Engineer: The target is the bacterial protein ApaG: MITEVTEGIKISVDTAYEPTHSQPVNSMFLFSYTITIENCGSETVRLLRRHWHIFESSGEKREVEGKGVVGEQPTLDPGDSHEYTSACDLSTEIGKMHGTYLMERSNTGERFYVNIPEFVMVVPHALN

The starting antibody Fv, numbered sequentially along each chain, is: VH: QVQLQESGPGLVKPSETLSLTCTVSGFFKSYYFWHWVRQAPGKGLEWLGVINYKGKTDYNTPFTSRLTISVDTSKNQFSLKLSSVTAADTAVYYCARTLNQLFEHWGQGTLVTVSS VL: EIVLTQSPDFQSVTPKEKVTITCRASQSVEILLHWYQQKPDQSPKLLIKHASQSLSGIPSRFSGSGSGTDFTLTINSLEAEDAATYYCQQTDDYPLTFGQGTKLEIK

A model of the two together, with the target as the first chain:
Amino acid sequence: MITEVTEGIKISVDTAYEPTHSQPVNSMFLFSYTITIENCGSETVRLLRRHWHIFESSGEKREVEGKGVVGEQPTLDPGDSHEYTSACDLSTEIGKMHGTYLMERSNTGERFYVNIPEFVMVVPHALN
Amino acid sequence: QVQLQESGPGLVKPSETLSLTCTVSGFFKSYYFWHWVRQAPGKGLEWLGVINYKGKTDYNTPFTSRLTISVDTSKNQFSLKLSSVTAADTAVYYCARTLNQLFEHWGQGTLVTVSS
Amino acid sequence: EIVLTQSPDFQSVTPKEKVTITCRASQSVEILLHWYQQKPDQSPKLLIKHASQSLSGIPSRFSGSGSGTDFTLTINSLEAEDAATYYCQQTDDYPLTFGQGTKLEIK
Repeated sequence: MITEVTEGIKISVDTAYEPTHSQPVNSMFLFSYTITIENCGSETVRLLRRHWHIFESSGEKREVEGKGVVGEQPTLDPGDSHEYTSACDLSTEIGKMHGTYLMERSNTGERFYVNIPEFVMVVPHALN
Repeated sequence: QVQLQESGPGLVKPSETLSLTCTVSGFFKSYYFWHWVRQAPGKGLEWLGVINYKGKTDYNTPFTSRLTISVDTSKNQFSLKLSSVTAADTAVYYCARTLNQLFEHWGQGTLVTVSS
Repeated sequence: EIVLTQSPDFQSVTPKEKVTITCRASQSVEILLHWYQQKPDQSPKLLIKHASQSLSGIPSRFSGSGSGTDFTLTINSLEAEDAATYYCQQTDDYPLTFGQGTKLEIK
């Protein structure tokens, strides 16, 4: 589990290889990732947008940017947390992701970026 | 490979409830979403709604008063009920699984005709 | 609701031609626009995700481009098996919406 804090917002990432949902013969390797977003600050915030950077060991790079996370734009009061799970399909056995969330302070409308820490996605046999 | 199969009556009378079940070969995971999509004869695809593994739903706006989607993880099934049907509800109904909102796996579809 | 408008609605095409289908969104969907192929009496099949990302098992003659509101699906050197209806779909916001479809037929 990898964790980073930006302006009082704690992002924790946990990832796993999903062998039963992967198709190695077709070069499709599925990784799940669970994000925990915790408001450790003193102000209510709302998640507006996500921005992912995805890198594969082949050198291929791609980005995904969009509104919310899995169809939601959670509002987090101080002490609240939000957890969601999504997945990334790679064409190689090794890759990494990092990104940002665009957040908004509910009382002021001020927007700021929160870092999503980089995490590595590796099929277990490729570690040895 | 995951497979989805729709089942239910092919003929429904006006004003009654259309009821379909999708049987899924495979495991329910928190990152998969389960959808119903329909296609009237000669028309395009119309998204009806979605359910997650915990039963949380989102419905397309015109259907919010008539549509119920439910899930039974113990039977690997999710269902659709559409009440007060009319001839306009005649369509092929598809169940589908998404990853990241992408429709990667679809059932074969089942035609439901609304006729007296 | 995000409306997707495809053009053309219908096109009769000759094998080996380059075919271009467009999709316009009523508001920006960034790159959250995807393309599907549907053959008669079959369920839809995902061709291109995130505007331009190719998929394993999809012929390389299919490519996508665009961002924001204007998107294009291109079929380089059309083959007879490509006769189908093509749909764009957005995943930026609920409700999920599809374009009205573009039907390709072989001359």

Analyst: Every structure and binding effect here is computed rather than measured.

Engineer: I'm worried heavy Y31→Q might wreck binding. Should I be?

Analyst: Yes, binding is predicted to worsen sharply. Heavy Y31, in CDR-H1, hydrogen-bonds to target E18 and lies against target S32, T85, S86 and A87. The mutant cannot be placed reliably, probably because glutamine cannot cover that patch as a ring does.

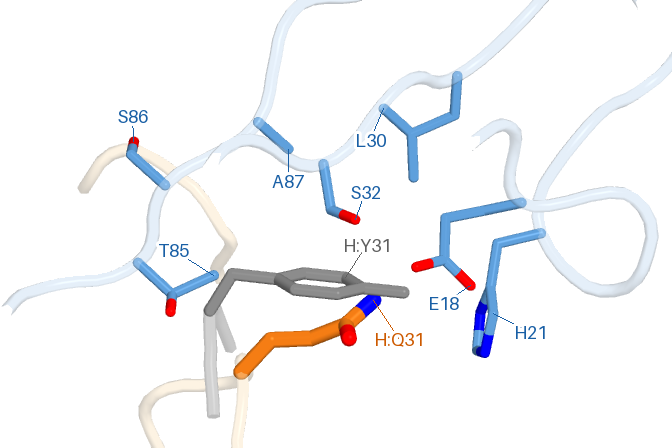
Heavy Y31→Q is overlaid on the earlier pose near target E18, S32 and T85, with the old side chain gray, the new one orange and target residues blue. The close-ups each come from a single predicted structure, whose polar contacts are dashed; some don't hold up in repeat predictions, and the text doesn't count them.

Engineer: Explain what heavy S30→R with Y31→R does to binding.

Analyst: It severely impairs predicted binding, leaving no trustworthy pose. Heavy S30 only grazes target T85, so losing the ring is the likelier cause, though the swaps aren't separated.

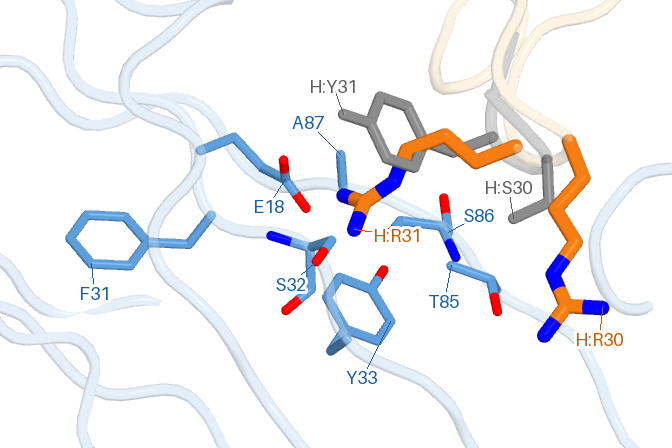
Heavy S30→R and Y31→R are overlaid on the earlier pose near target E18, S32 and T85.

Engineer: True or false: light E30→S with Y94→L would boost affinity.

Analyst: False; predicted affinity falls steeply. In the incumbent, light E30 forms a salt bridge with target R49 while sitting near the like-charged target E65, and light Y94 brushes target G71. The mutant has no dependable pose to show which swap hurts.

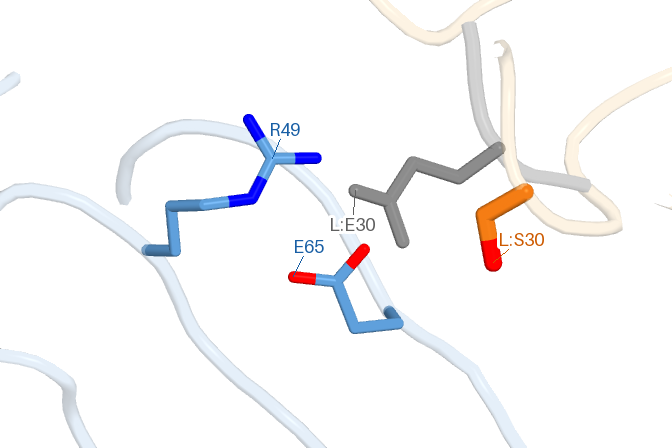
Light E30→S is shown with target R49 and E65.

Engineer: Would replacing the incumbent with the light I31→L, H50→R mutant improve our hit?

Analyst: No, it's a large predicted setback, with no clear binding position. Light I31 and H50 only skim target E63 and V64, respectively, so their contacts don't explain the drop. The starting design stays.

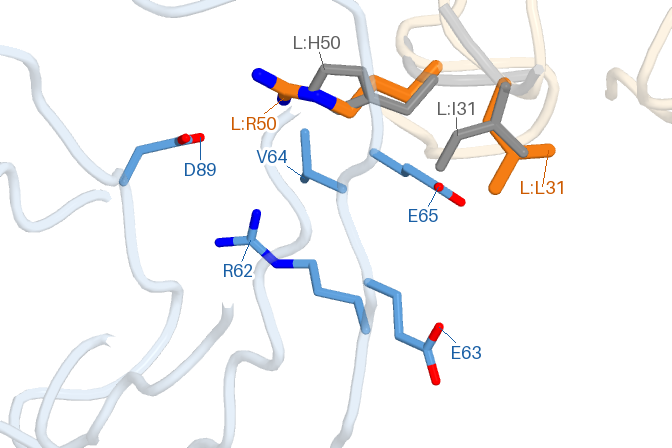
Light I31→L and H50→R are shown with target R62, E63 and V64.

Engineer: Should I worry that heavy L99→I might ruin binding?

Analyst: No, it should enhance predicted binding greatly, and it becomes the incumbent. In CDR-H3, leucine rests on target A87, whereas isoleucine just brushes target L30 and A87. Heavy S30 gains a hydrogen bond to target T85, and heavy Y31 leaves target A87. Branching nearer the backbone may reseat the loops, but the contacts hardly explain so large a gain.

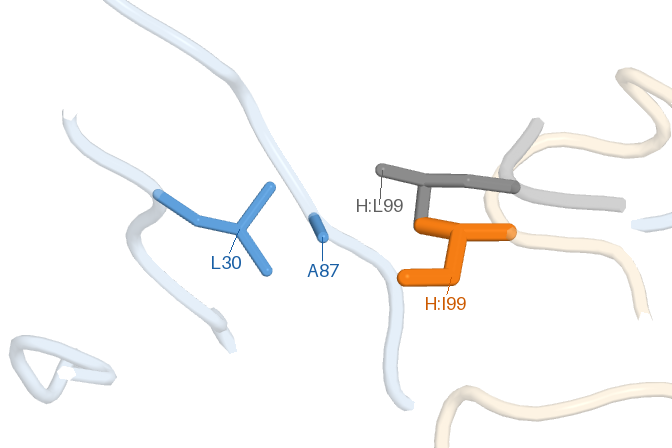
Heavy L99→I is shown with target L30 and A87.

Engineer: What do heavy F33→R and R97→Y do to binding?

Analyst: They enhance modelled binding, and both carry forward. Heavy R33 keeps phenylalanine's contact with target V70. Heavy Y97 settles against target H21, which arginine scarcely reaches. Heavy Y31 and I99 also meet that histidine, while heavy K29 leaves it and heavy S30 loses its hydrogen bond. Closer packing around the histidine may help, though neither swap is isolated.

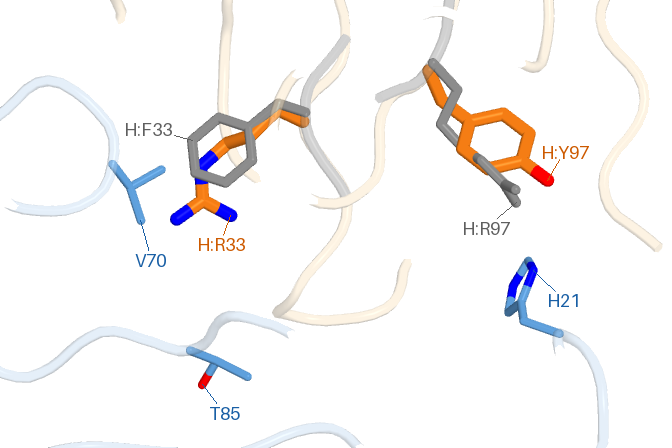
Heavy F33→R and R97→Y are shown with target H21, V70 and T85.

Engineer: True or false: heavy Y31→H, R33→F, K56→N and I99→S would raise affinity.

Analyst: False; computed affinity plunges, and no reliable pose emerges. In the incumbent, heavy Y31 covers its broad patch, heavy R33 meets target V70, heavy K56 target E72, and heavy I99 target H21. Smaller polar residues at three of these sites plausibly remove too much packing.

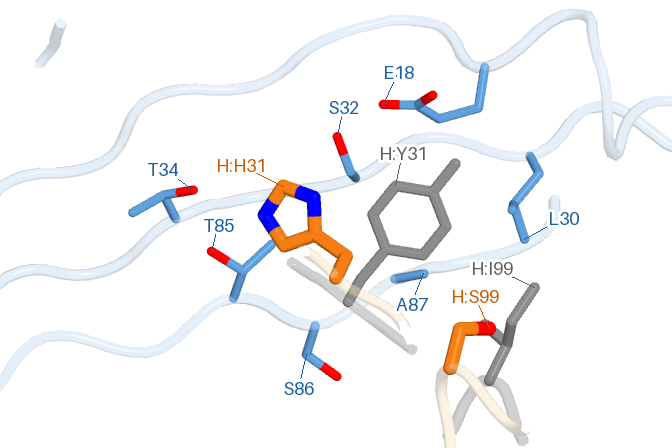
Heavy Y31→H and I99→S are overlaid on the earlier pose near target E18, L30 and A87.

Engineer: Would the heavy S30→E mutant improve on the incumbent?

Analyst: No, it's predicted to be a lateral change, so serine stays. The longer glutamate lies against target T85, which serine only grazes, but the added contact brings no evident benefit.

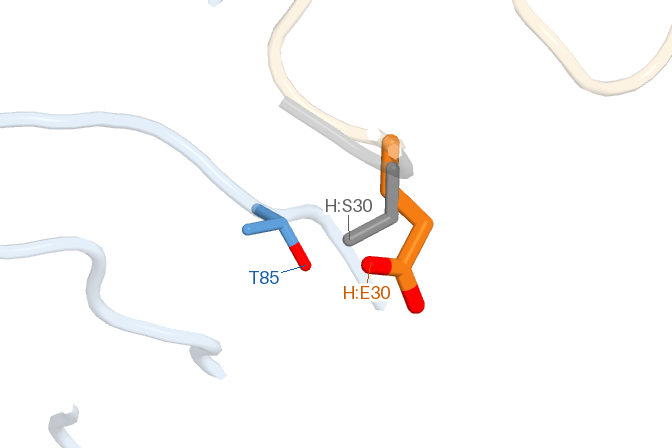
Heavy S30→E is shown with target T85.

Engineer: I'm worried heavy S30→K, R33→F, Y97→R and I99→L might spoil binding. Should I be?

Analyst: Yes, binding is predicted to worsen. Heavy K30 reaches target T85, heavy F33 holds target V70, and heavy L99 meets target L30 and A87. However, heavy positions 31, 97 and 99 lose their packing against target H21, and light E30 against target E65. Undoing the three accepted swaps probably accounts for the decline.

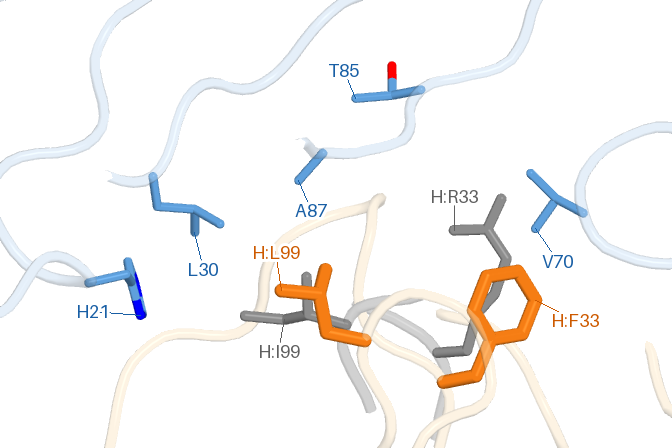
Heavy I99→L and R33→F are shown with target H21, L30, V70 and A87.

Engineer: Explain how heavy Y31→F with N100→E affects binding.

Analyst: It enhances predicted binding, giving a new incumbent. Phenylalanine gives up the hydrogen bond to target E18 but keeps the ring's packing and adds target L30, suggesting the ring matters more than the hydroxyl. Heavy E100 rests against target A87, replacing asparagine's hydrogen bonds to target S86 and the A87 backbone. Target H21 regains heavy K29 and loses heavy Y97 and I99. The credit belongs to the pair.

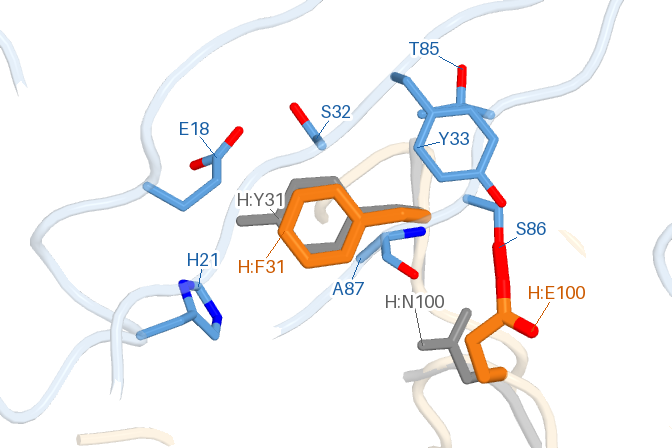
Heavy Y31→F and N100→E are shown with target E18, S86 and A87.

Engineer: True or false: heavy K56→I plus light L32→Y, D92→R and Y94→L would boost affinity.

Analyst: False; expected affinity drops sharply, and the pose moves. Heavy I56 still meets target E72, and light Y32 turns a glancing contact into hydrogen bonds with the backbone of target E63 and V64. Light R92 trades a bond to the target K67 backbone for a salt bridge with target E65, but approaches the positive target R49. Light L94 loses target G71, light E30 its bridge to target R49, and heavy F31 its hold on target E18 and H21. The new contacts apparently cannot repay that disruption.

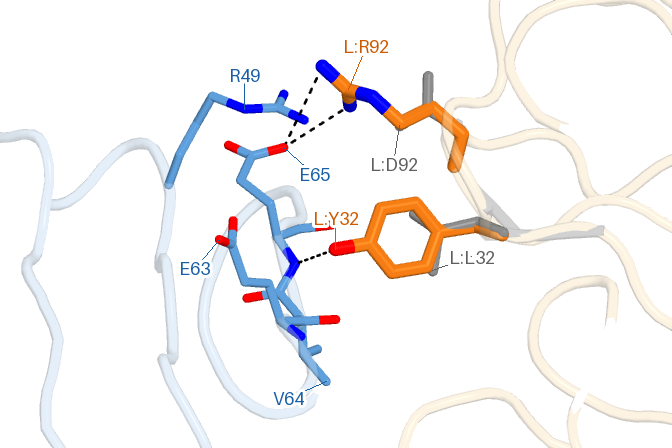
Light L32→Y and D92→R are shown near target R49, E63, V64 and E65, with the old binder overlaid on the new pose.

Engineer: Would moving to heavy F31→N with light E30→Y improve our hit?

Analyst: No, it's a major predicted setback, without a credible pose. The swaps remove heavy F31's broadly packed ring and light E30's charge beside target R49. Ring loss fits the earlier failures at heavy 31, though the light swap may contribute.

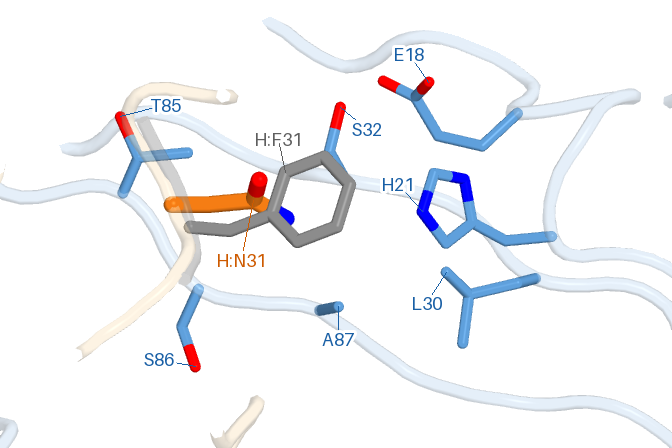
Heavy F31→N is overlaid on the earlier pose near target E18, L30, S32 and T85.

Engineer: Should I worry that heavy Y32→F and Q101→L, with light E30→T and Y94→L, might wreck binding?

Analyst: No, binding is predicted to improve, and all four carry forward. Heavy F32 stays against target H21 without tyrosine's hydrogen bond. Heavy L101 makes a hydrophobic contact with target V70, which glutamine only skims. Light T30 surrenders the bridge to target R49 but hydrogen-bonds to the target E65 backbone, perhaps also relieving repulsion between acids. Light L94 keeps contact with target G71, so this swap, present in two failed mutants, is tolerable here. Elsewhere, heavy K56 bridges to target E72, heavy F31 and I99 gain target A87, and heavy F31 leaves target H21. No single swap can claim the gain.

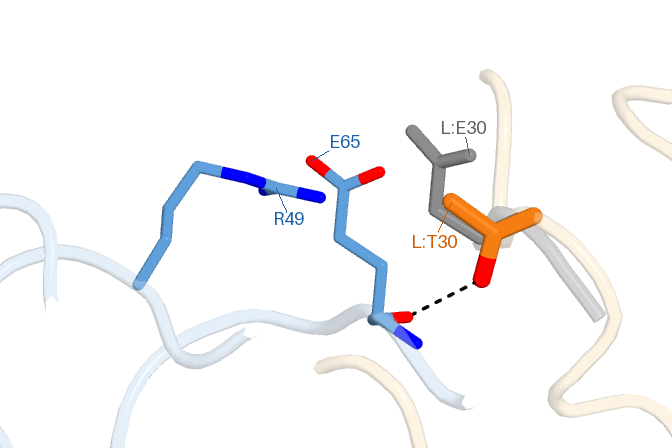
Light E30→T is shown with target R49 and E65.

Engineer: Explain what heavy K29→E does to binding.

Analyst: It leaves predicted binding about level, so lysine stays. A salt bridge with target E18 becomes a like-charge encounter, but glutamate adds a hydrogen bond to target H21, and heavy F31 regains that histidine. These effects may cancel.

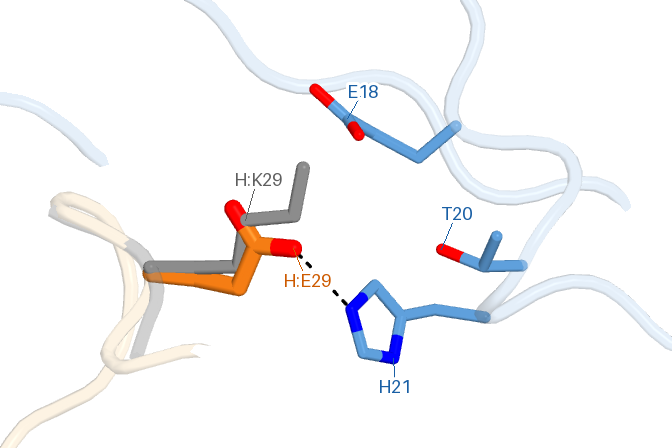
Heavy K29→E is shown with target E18, T20 and H21.

Engineer: True or false: light T30→G would increase affinity.

Analyst: False; modelled affinity stays roughly level, and threonine remains. Glycine loses the bond to the target E65 backbone. Meanwhile, light D92 bridges to target R49, and heavy E100 hydrogen-bonds to target Y33 and presses against target S86, possibly compensating.

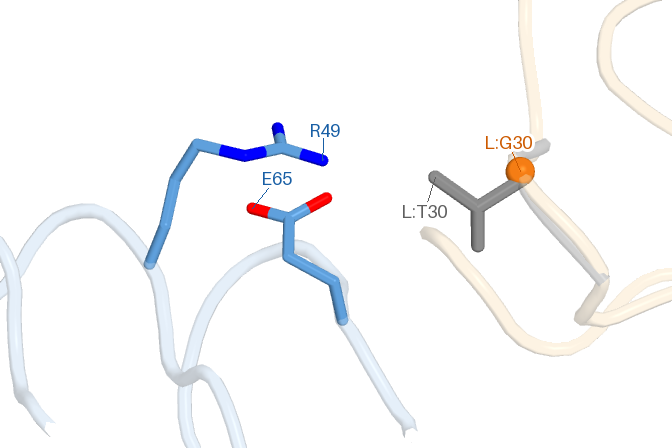
Light T30→G is shown with target R49 and E65.

Engineer: Would the heavy S30→K, E100→D mutant beat the incumbent?

Analyst: No, the prediction is a sideways move, and neither swap is kept. Lysine contacts target T85 as serine now does. The incumbent's heavy E100 bridges to target R50 and hydrogen-bonds to target S86, while the shorter aspartate merely brushes target S86 and A87. Heavy R33 also loses its bond to the target T85 backbone, and heavy I99 leaves target A87. The contacts don't explain why this costs so little.

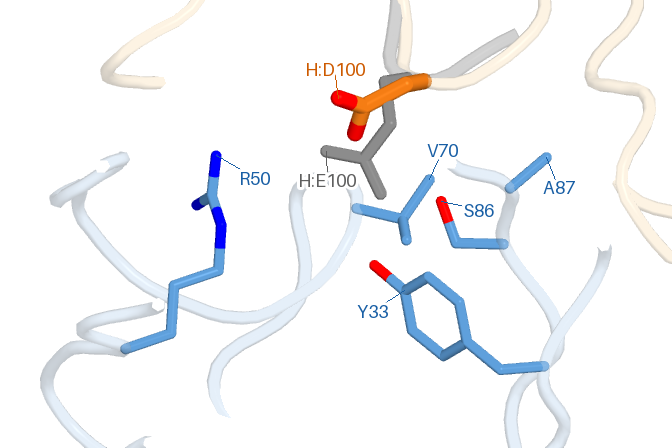
Heavy E100→D is shown with target R50, S86 and A87.

Engineer: I'm worried light Q53→E might damage binding. Should I be?

Analyst: No, it seems to leave predicted binding alone, and glutamine stays. In CDR-L2, glutamine hardly reaches target R62 and D89, whereas glutamate forms a salt bridge with that arginine. The cost of shedding water from the charges may offset their attraction.

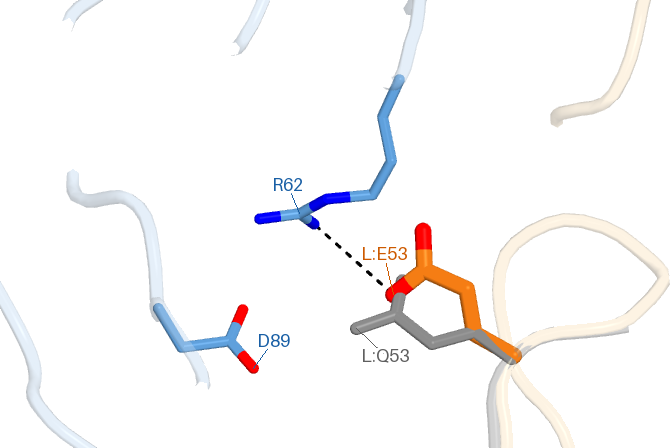
Light Q53→E is shown with target R62 and D89.

Engineer: Which design comes out best overall?

Analyst: The incumbent, with heavy Y31→F, Y32→F, F33→R, R97→Y, L99→I, N100→E and Q101→L, plus light E30→T and Y94→L. It is predicted to bind far better than the start, with a confidently modelled interface.

Its sequence is: VH: QVQLQESGPGLVKPSETLSLTCTVSGFFKSFFRWHWVRQAPGKGLEWLGVINYKGKTDYNTPFTSRLTISVDTSKNQFSLKLSSVTAADTAVYYCAYTIELLFEHWGQGTLVTVSS VL: EIVLTQSPDFQSVTPKEKVTITCRASQSVTILLHWYQQKPDQSPKLLIKHASQSLSGIPSRFSGSGSGTDFTLTINSLEAEDAATYYCQQTDDLPLTFGQGTKLEIK

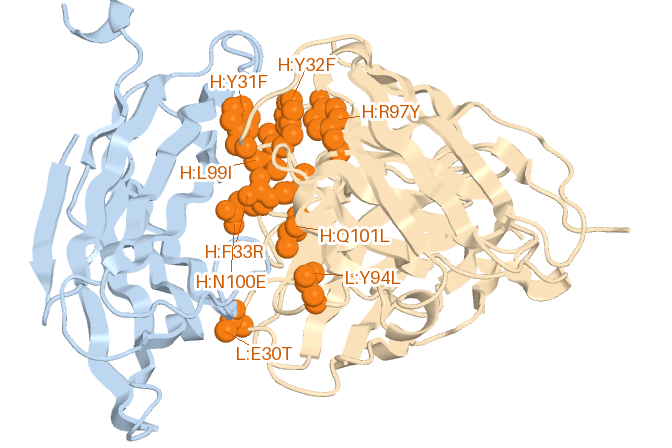
The whole final complex shows the target in pale blue and the binder in pale orange, with side chains that differ from the start as orange spheres.

Engineer: What does this target want from a binder?

Analyst: The predictions favor phenylalanine or tyrosine at heavy 31, spread over the patch around target E18, S32, T85 and S86. They prefer isoleucine to leucine at heavy 99, the only gain traced to one swap. In combination, they favor a ring at heavy 32 against target H21, tyrosine at heavy 97, arginine at heavy 33 and leucine at heavy 101 against target V70, and glutamate at heavy 100 near target R50. At light 30, threonine or glycine serves in the final setting.

Complementary charges surround this packing: heavy K54 and K56 pair with target E83 and E72, and light K49 and D93 with target D89 and K67. Yet adding a salt bridge at light 53 or removing one at heavy 29 changes little. The predictions argue against replacing the heavy 31 ring with glutamine, and against the combinations that put arginine, histidine or asparagine there. They also disfavor the mutants that bring bulkier side chains to light 50, or to light 32 and 92, along the target strand from E63 to K67.